# Antibody substitutions at a bacterial anti-sigma factor antagonist

An aspartate at the end of a helix stood out in the site on the target, a bacterial anti-sigma factor antagonist, because much of the starting antibody's heavy CDR3 gathered around it. All complexes described here were modeled, and all binding outcomes were predicted from them rather than measured.

Target sequence: MAQVNRRTVGDVSIVALTGNITIGVGDVVLRGAVQDELNDGSTKILLDLKNVTTIDSSGIGELVSAYTTATNRGAKLKLVNLPPKIHDILAITQLITVFDVYDTEDEAVKSFA

Starting antibody Fv: VH: QVQLQESGPGLVKPSETLSLTCTVSGFSISIGLWHWVRQAPGKGLEWLGVISGDGSTNYNTPFTSRLTISVDTSKNQFSLKLSSVTAADTAVYYCARSNKHAFSHWGQGTLVTVSS VL: EIVLTQSPDFQSVTPKEKVTITCRASQSVNNVFHWYQQKPDQSPKLLIKHATTLESGIPSRFSGSGSGTDFTLTINSLEAEDAATYYCQQTSNNLLTFGQGTKLEIK

Predicted starting complex, target first:
């Protein structure tokens, strides 16, 4: 079951996702989490994927949609702590170049400056 | 600037549905997160649930089977329906808007009494 | 569910004294944690957001500290108008919770 936990560093909203980002539940949780941040006034959103166990095509689609929605609203959405499996999926589908991806939270937070 | 006002019947019979509306002014309801909170007499605050402008909801666990939150963007309103009420549902009901996940704006509250 | 436990439940206080209210979370809420004031027959009012940030229009005698699981609200020099019930809240996950409240009365 996908879960969401929040934290902030300065004006950066960090949303940690845990579990499966898959069709039916995890993809809806991802979509809702990003939309909630945007609706709650965040313009700098960092998705922490360290505890994501798997992602399917629906989850990938929601990730792209979240990035596009954030961009259309004048916000920035970035990724951090990609597990190797998730990284490989994004690399194989050639989506790794679409996202701004960082290895550490510190690097990611600094990149919003 | 942003103002919220609860409205609805103050008295509801047991087993019936409690229905409240929150009217929002000074801000578009299609943007933002909109919450319901209640407070039983002499007790603390209890979060009931949230709705986004696109109609997505999240409910507190004890209420998932009885609670419906909805939004009407044409009237700039969101609503609460709580079914199968008992005396335990007697409370002051507040609507609220969050900003950066803190509840920055609250309605004045409306007392709903569940009584025969 | 993240349970927030406030201490004390009730405190009778003298004007001009320093008052401290604590709130302990059953698991980490990071800094996504807030304090509200509720006077009799009024709606709650946001005092402190994200553990330490004073909401606009709130007097500087109020301050917040803490992160993770242990949080403190401080009123540096209590005024009579501060007699109210104070609630902590966490919004770090999608199951939002409030503490049980701390009632302050003037001696």
């Amino acid at each position: 079951m996908a879960q969401v936990n929040r934290r902030t560093v300065g004006d950066v909203s960090i949303v940690a996702l845990t579990g499966n980002i898959t069709i039916g539940v995890g993809d809806v949780v991802l979509r809702g989490a990003v939309q909630d941040e945007l609706n709650d006034g965040s313009t700098k959103i960092l998705l922490d994927l360290k505890n994501v166990t798997t992602i399917d095509s629906s989850g990938i689609g929601e990730l792209v949609s979240a990035y596009t929605t954030a961009t259309n609203r004048g916000a920035k959405l970035k990724l951090v702590n990609l597990p190797p499996k998730i990284h490989d999926i994004l690399a194989i589908t050639q989506l790794i170049t679409v996202f701004d991806v960082y290895d550490t939270e510190d690097e990611a937070v600094k990149s919003f400056a | 600037q942003v103002q919220l006002q609860e409205s609805g019947p103050g008295l509801v019979k047991p087993s019936e549905t409690l229905s409240l509306t929150c009217t929002v002014s000074g801000f578009s309801i299609s943007i933002g997160l909109w919450h319901w909170v209640r407070q039983a007499p002499g007790k603390g605050l209890e979060w009931l649930g949230v709705i986004s402008g696109d109609g997505s909801t999240n409910y507190n666990t004890p209420f998932t089977s009885r609670l419906t939150i909805s939004v009407d963007t044409s009237k700039n309103q969101f609503s609460l329906k709580l079914s199968s009420v008992t005396a335990a549902d007697t409370a002051v009901y507040y609507c609220a808007r969050s900003n950066k996940h803190a509840f920055s704006h609250w309605g004045q509250g409306t007392l709903v009494t569940v009584s025969s | 569910e993240i349970v927030l436990t406030q201490s004390p439940d009730f405190q009778s206080v003298t004007p001009k004294e320093k008052v401290t209210i604590t709130c302990r979370a059953s698991q980490s809420v990071n800094n996504v944690f807030h304090w509200y004031q509720q006077k009799p027959d009024q709606s709650p009012k946001l005092l402190i957001k994200h553990a330490t940030t004073l909401e606009s229009g709130i007097p500087s005698r109020f301050s917040g500290s803490g992160s993770g699981t242990d949080f403190t609200l401080t009123i540096n020099s209590l005024e009579a108008e501060d007699a109210a019930t104070y609630y902590c809240q966490q919004t770090s996950n999608n199951l939002l919770t409030f503490g049980q409240g701390t009632k302050l009365e003037i001696k």

Numbering is sequential along each chain. The aspartate, target Asp40, formed hydrogen bonds with heavy Ser98, Asn99, Lys100 and His101. The light chain met a neighboring strand, from target Arg6 to Thr8. Each variant was built on and compared with the template, the best design up to that point.

## 1. Heavy p.Ser52His

Heavy p.Ser52His was predicted to weaken binding greatly. The CDR2 serine had only grazed target Asn39, so its contacts did not explain the loss. The variant could not be placed reliably on the target, and the starting template stayed.

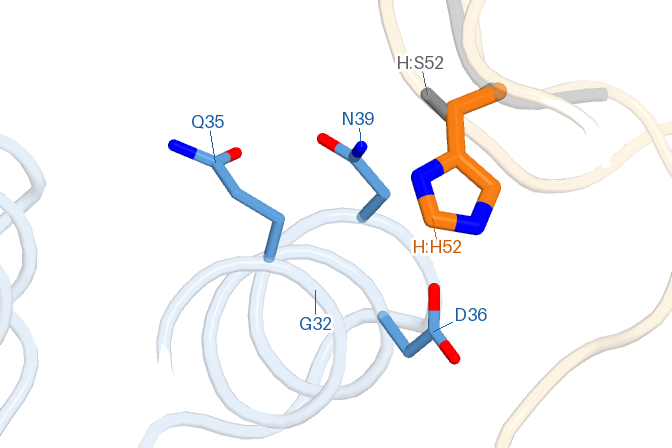
Heavy p.Ser52His is shown near target Asp36 and Asn39, with the old side chain gray, the new one orange and target residues blue. Only one of the repeated predictions is pictured each time, with dashes for its possible hydrogen bonds; the text counts only contacts that most of the models share.

## 2. Heavy p.Leu33Met and light p.Ser92Gln

Predicted affinity was higher with heavy p.Leu33Met and light p.Ser92Gln. In heavy CDR1, methionine retained leucine's packing against target Asn39 and Asp40, though not Asp36. In light CDR3, the longer glutamine reached target Asn5 while its backbone still bonded to target Arg6. Light His50 also settled against target Thr8. Neither substitution could be credited alone, and both entered the template.

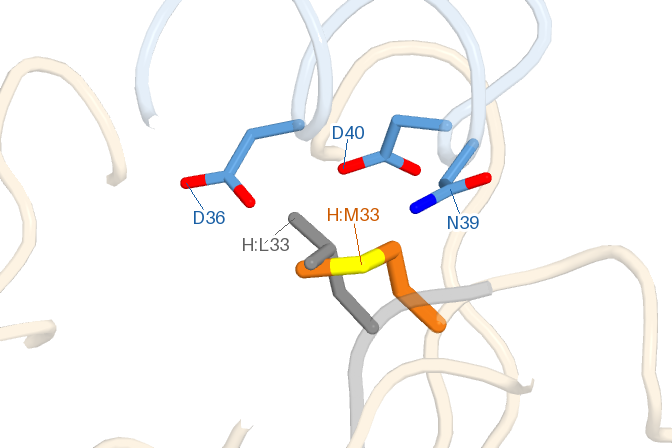
Heavy p.Leu33Met is shown with target Asp36, Asn39 and Asp40.

## 3. Light p.Val29Asp, p.Asn30Tyr and p.Asn94Gln

Light p.Val29Asp, p.Asn30Tyr and p.Asn94Gln gave a large predicted loss and were dropped. Both asparagines had hydrogen-bonded to target Arg6, whereas the valine had no lasting target contact. No dependable complex emerged, perhaps because those bonds were disrupted or the new charge unsettled light CDR1.

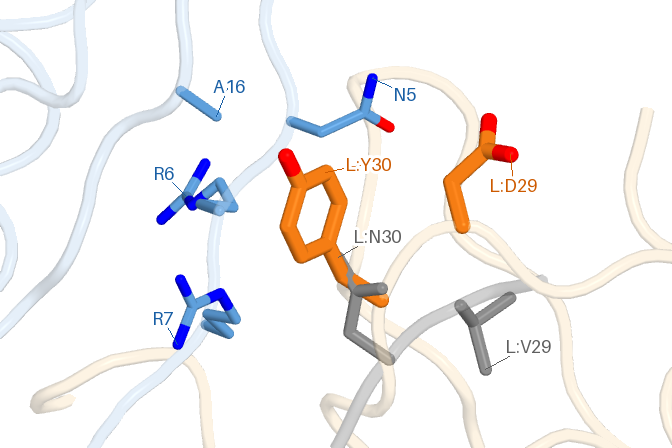
Light p.Asn30Tyr and p.Val29Asp appear with target Asn5, Arg6 and Arg7.

## 4. Light p.Gln92Tyr

Predicted binding was sharply reduced by light p.Gln92Tyr, so glutamine stayed. It had rested against target Asn5 and bonded through its backbone to target Arg6. The variant's placement was uncertain, but a rigid aromatic ring may have fitted poorly beside the strand.

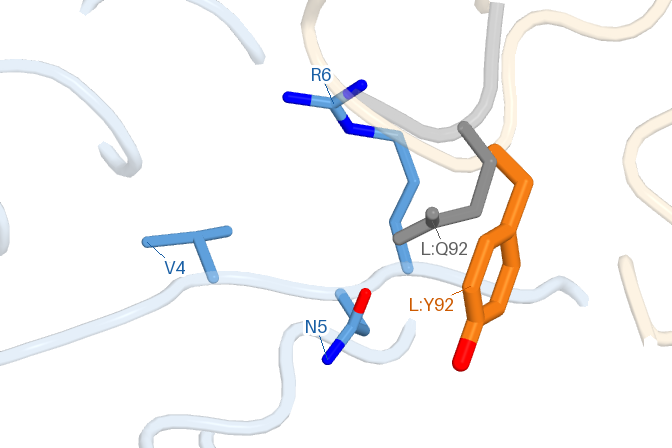
Light p.Gln92Tyr is drawn with target Val4, Asn5 and Arg6.

## 5. Heavy p.Met33Lys and p.Asn99Phe, light p.Asn94Ser

Heavy p.Met33Lys and p.Asn99Phe with light p.Asn94Ser left predicted binding essentially unchanged. Lysine kept methionine's packing and added a salt bridge to target Asp40, while phenylalanine lay against target Gly41. However, heavy positions 99 to 101 lost some backbone hydrogen bonding to target Asp40, and light position 94 lost its bond to target Arg6. Gains and losses may have canceled, and the template was retained.

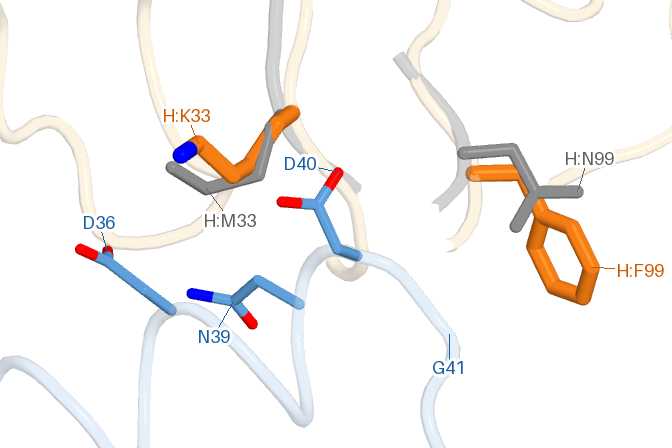
Heavy p.Met33Lys and p.Asn99Phe appear with target Asn39, Asp40 and Gly41.

## 6. Light p.Asn30Tyr, p.Asn31Thr and p.Gln92Asp

Together, light p.Asn30Tyr, p.Asn31Thr and p.Gln92Asp were computed to be highly unfavorable and were discarded. The replaced residues had spanned target Asn5 to Thr8, with both asparagines bonding to the strand's backbone. Losing this polar network could explain why no convincing complex was obtained.

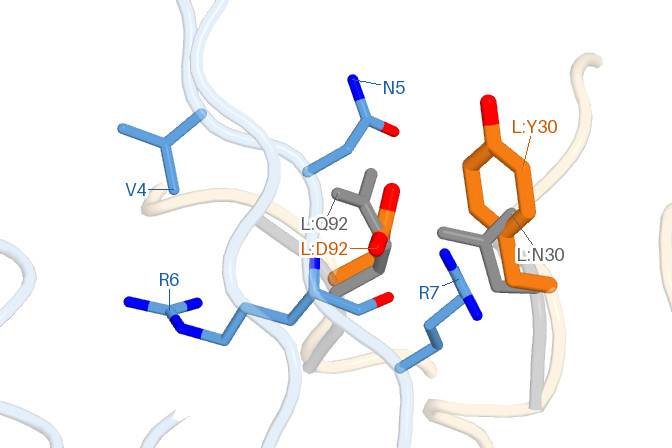
Light p.Asn30Tyr and p.Gln92Asp are overlaid on the template's pose beside target Val4 to Arg7.

## 7. Heavy p.Ser52Arg

Heavy p.Ser52Arg was predicted to strengthen binding. Where serine had scarcely reached target Asn39, the long, positive arginine formed a salt bridge with target Asp36. This apparently outweighed the loss of a backbone hydrogen bond from heavy Lys100 to target Asp40. The variant became the template.

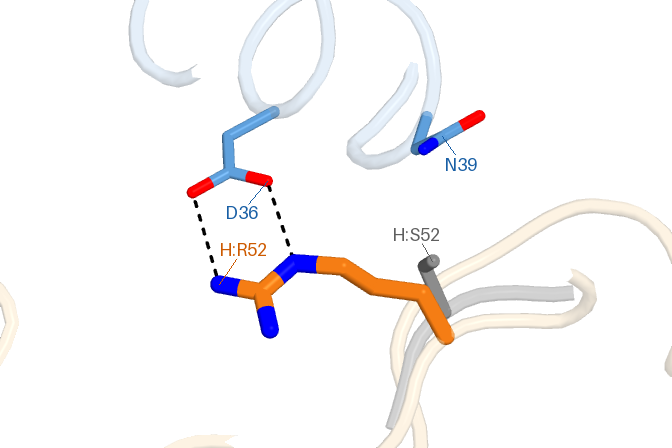
Heavy p.Ser52Arg is shown with target Asp36 and Asn39.

## 8. Light p.Asn31Gly and p.Val32Tyr

With light p.Asn31Gly and p.Val32Tyr, predicted affinity was much lower, and neither was kept. Asparagine had hydrogen-bonded to target Thr8, and valine had nestled against target Arg6 and Arg7. The new contacts could not be established, but glycine removed a bonding side chain and tyrosine may have crowded the strand.

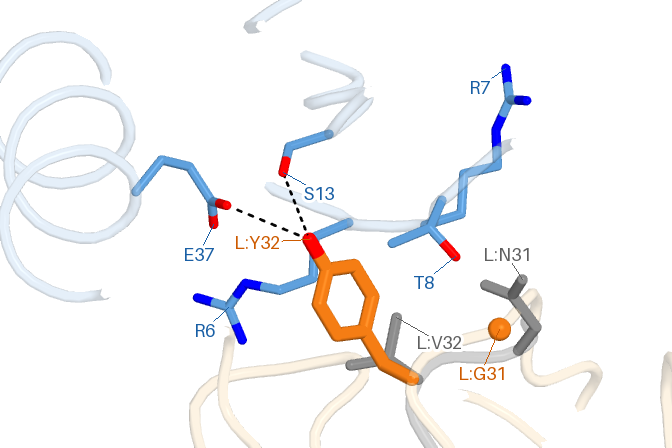
Light p.Val32Tyr and p.Asn31Gly appear with target Arg6, Arg7 and Thr8.

## 9. Heavy p.Arg52Asp and p.Lys100Pro, light p.Asn94Ser

A large predicted loss followed heavy p.Arg52Asp and p.Lys100Pro with light p.Asn94Ser. The original residues had bonded to target Asp36, Asp40 and Arg6, respectively, and the variant had no trustworthy pose. Charge reversal may have contributed, as may proline, which restricts the backbone and lacks an amide hydrogen. The template stood.

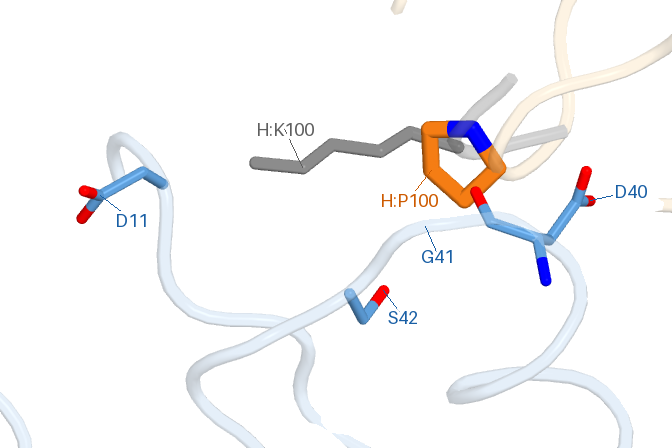
Heavy p.Lys100Pro is overlaid on the template's pose near target Asp11, Asp40 and Gly41.

## 10. Heavy p.Gly32Asp and light p.Thr91Ala

Heavy p.Gly32Asp and light p.Thr91Ala greatly reduced predicted binding and were set aside. Glycine had brushed target Asn39, and the threonine backbone had bonded to target Arg6. The new arrangement remained unresolved, although an added carboxylate near the acidic helix was a plausible liability.

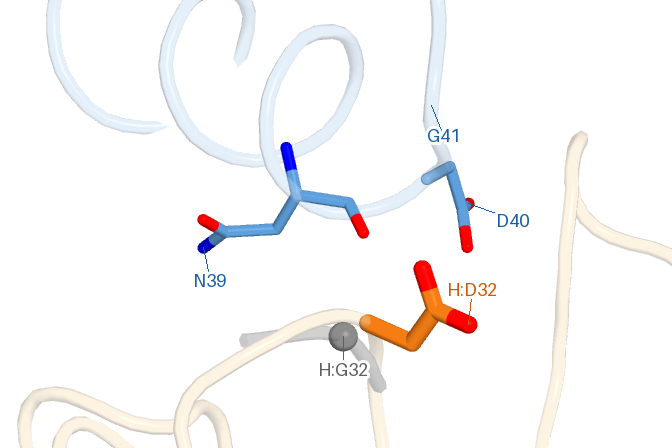
Heavy p.Gly32Asp is drawn with target Asn39, Asp40 and Gly41.

## 11. Heavy p.Arg52Asp

On its own, heavy p.Arg52Asp lowered predicted affinity. The salt bridge to target Asp36 gave way to a marginal contact with target Asn39, although heavy Lys100 regained its backbone bond to target Asp40. This supported a role for charge pairing, and arginine was kept.

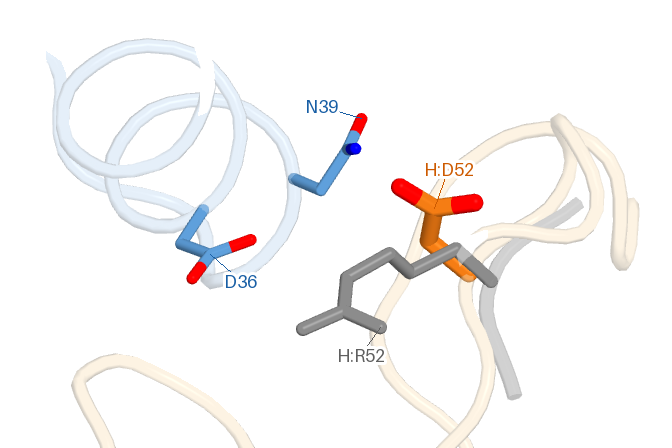
Heavy p.Arg52Asp is shown with target Asp36 and Asn39.

## 12. Heavy p.Gly32Tyr and p.His101Lys

Heavy p.Gly32Tyr and p.His101Lys were predicted to weaken binding severely and were not adopted. Histidine had packed against target Arg6, Glu37 and Asp40 and hydrogen-bonded to both acids. No reliable complex was found. Lysine may have been unable to mimic the ring's geometry, or tyrosine too bulky for glycine's place.

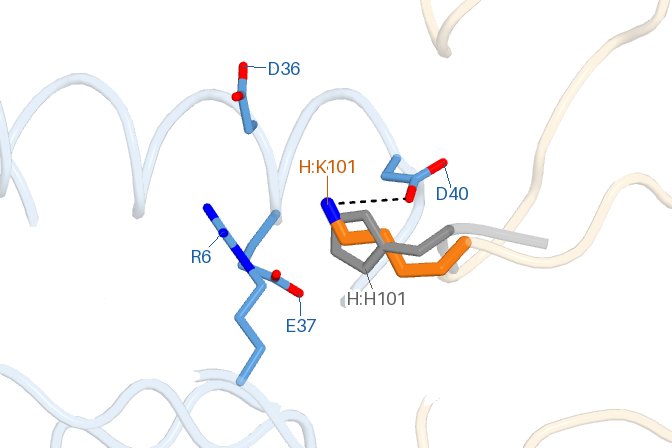
Heavy p.His101Lys appears with target Arg6, Glu37 and Asp40.

## 13. Heavy p.Ser98Arg, light p.Asn30Arg and p.Gln92Arg

Predicted affinity was far lower with heavy p.Ser98Arg plus light p.Asn30Arg and p.Gln92Arg, leaving the template in place. Serine had bonded to target Asp40, and both light residues to target Arg6. The variant could not be positioned with confidence. Crowding, or repulsion from target Arg6 and Arg7, may have been responsible.

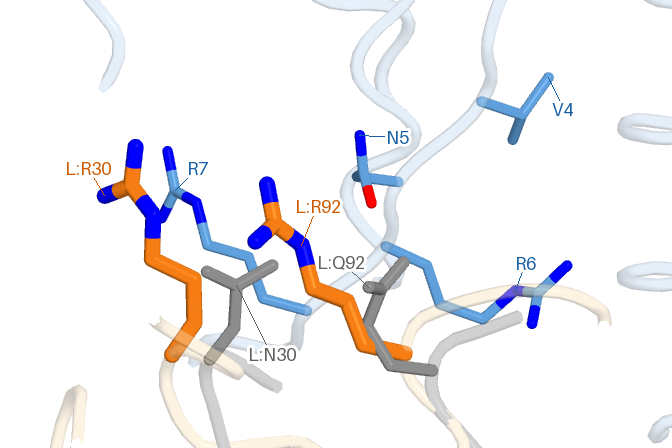
Light p.Gln92Arg and p.Asn30Arg are drawn with target Val4 to Arg7.

## 14. Heavy p.Lys100Asn

Heavy p.Lys100Asn was computed to be unfavorable and was dropped. Asparagine preserved the main-chain hydrogen bond with target Asp40 but lost lysine's packing against target Gly41. This suggested that length, positive charge or both mattered here.

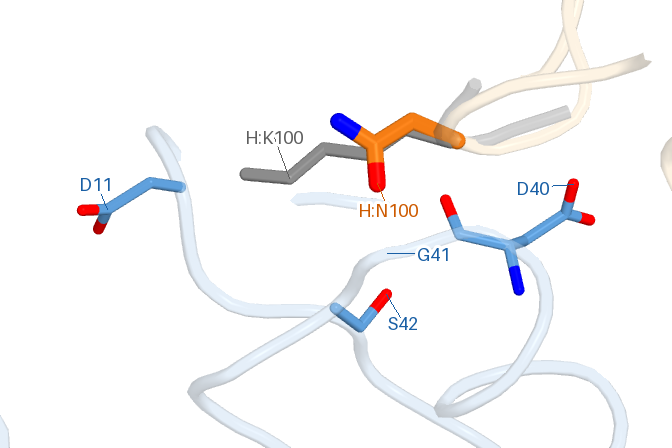
Heavy p.Lys100Asn is shown with target Asp11, Asp40 and Gly41.

## 15. Heavy p.Met33Lys and p.Lys100Arg, light p.Asn94Ser

Heavy p.Met33Lys and p.Lys100Arg with light p.Asn94Ser produced a predicted gain. Heavy Lys33 again formed a salt bridge with target Asp40. Heavy Arg100 kept its main-chain bond there, packed against target Asp11, and hydrogen-bonded to target Ser13 and the backbone of target Gly10 and Val12. Light positions 91, 92 and 94 gave up some hydrogen bonding to target Arg6. All three substitutions entered the template.

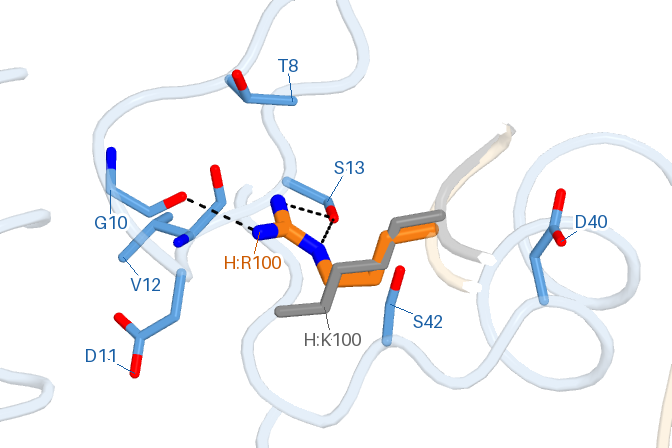
Heavy p.Lys100Arg appears with target Gly10 to Ser13 and Asp40.

## 16. Heavy p.Gly32Ala and p.Arg100Tyr, light p.Asn31Arg

Combining heavy p.Gly32Ala and p.Arg100Tyr with light p.Asn31Arg reduced predicted binding drastically, and the template was unchanged. No credible pose emerged. Tyrosine probably could not reproduce arginine's network at target Gly10 to Ser13, but the light substitution also removed the asparagine bonding to target Thr8, so the cause was not isolated.

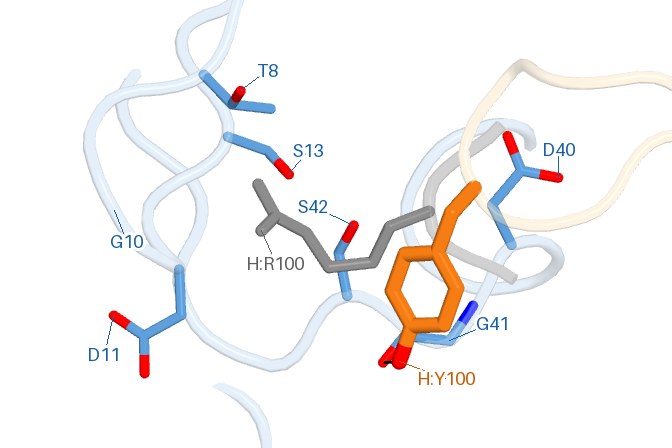
Heavy p.Arg100Tyr is drawn with target Gly10, Asp11, Ser13 and Asp40.

## 17. Heavy p.Arg100Lys

Heavy p.Arg100Lys alone caused a large predicted loss, so arginine stayed. Lysine held the main-chain bond with target Asp40 and lay against target Gly41, but the contacts with target Gly10 to Ser13 disappeared. Heavy His101 also lost its backbone bond to target Asp40, and light Gln92 its packing against target Asn5. Because charge was conserved, arginine's advantage probably lay in the reach and hydrogen-bond donors of its guanidinium group.

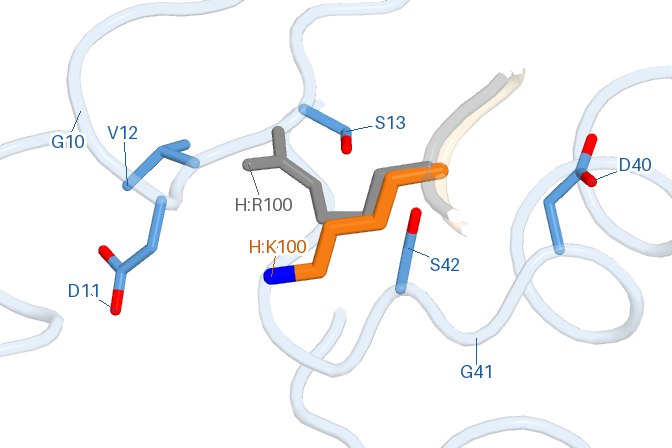
Heavy p.Arg100Lys is shown with target Gly10 to Ser13, Asp40 and Gly41.

## The resulting design and the target's preferences

Variant 15 was the best overall, with predicted binding much improved over the start. It carried heavy p.Leu33Lys, p.Ser52Arg and p.Lys100Arg, and light p.Ser92Gln and p.Asn94Ser.

Final antibody Fv: VH: QVQLQESGPGLVKPSETLSLTCTVSGFSISIGKWHWVRQAPGKGLEWLGVIRGDGSTNYNTPFTSRLTISVDTSKNQFSLKLSSVTAADTAVYYCARSNRHAFSHWGQGTLVTVSS VL: EIVLTQSPDFQSVTPKEKVTITCRASQSVNNVFHWYQQKPDQSPKLLIKHATTLESGIPSRFSGSGSGTDFTLTINSLEAEDAATYYCQQTQNSLLTFGQGTKLEIK

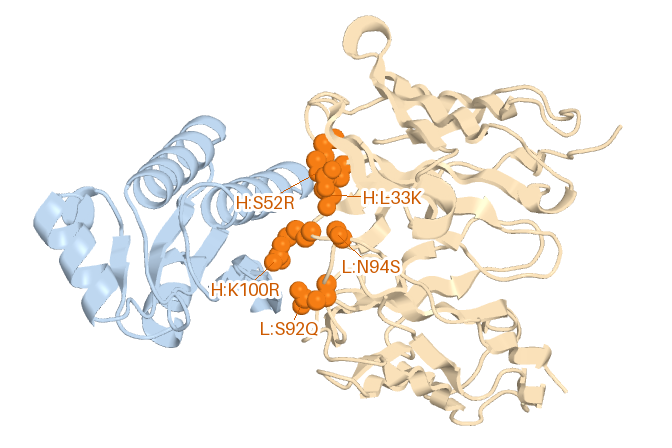
The final complex is shown with the target pale blue, the antibody pale orange and side chains that differ from the start as orange spheres.

The predictions favored long, positive side chains at particular heavy positions: arginine at 52 for target Asp36, and specifically arginine at 100 for target Gly10 to Ser13. Target Asp40 was held by heavy Ser98, His101 and Lys33, although the lysine's contribution was never isolated. Along the target's basic strand, the models favored neutral light residues, with amides at 30, 31 and 92 and a compact valine at 32.

The predictions argued against histidine or aspartate at heavy 52, lysine or asparagine at heavy 100, and tyrosine at light 92. Replacing heavy Gly32, Ser98 or His101, or light residues 30 to 32, always accompanied large predicted losses, though only in combinations. Overall, the predictions favored positive charge placed near the target's acids, with the neutral contacts along the strand preserved.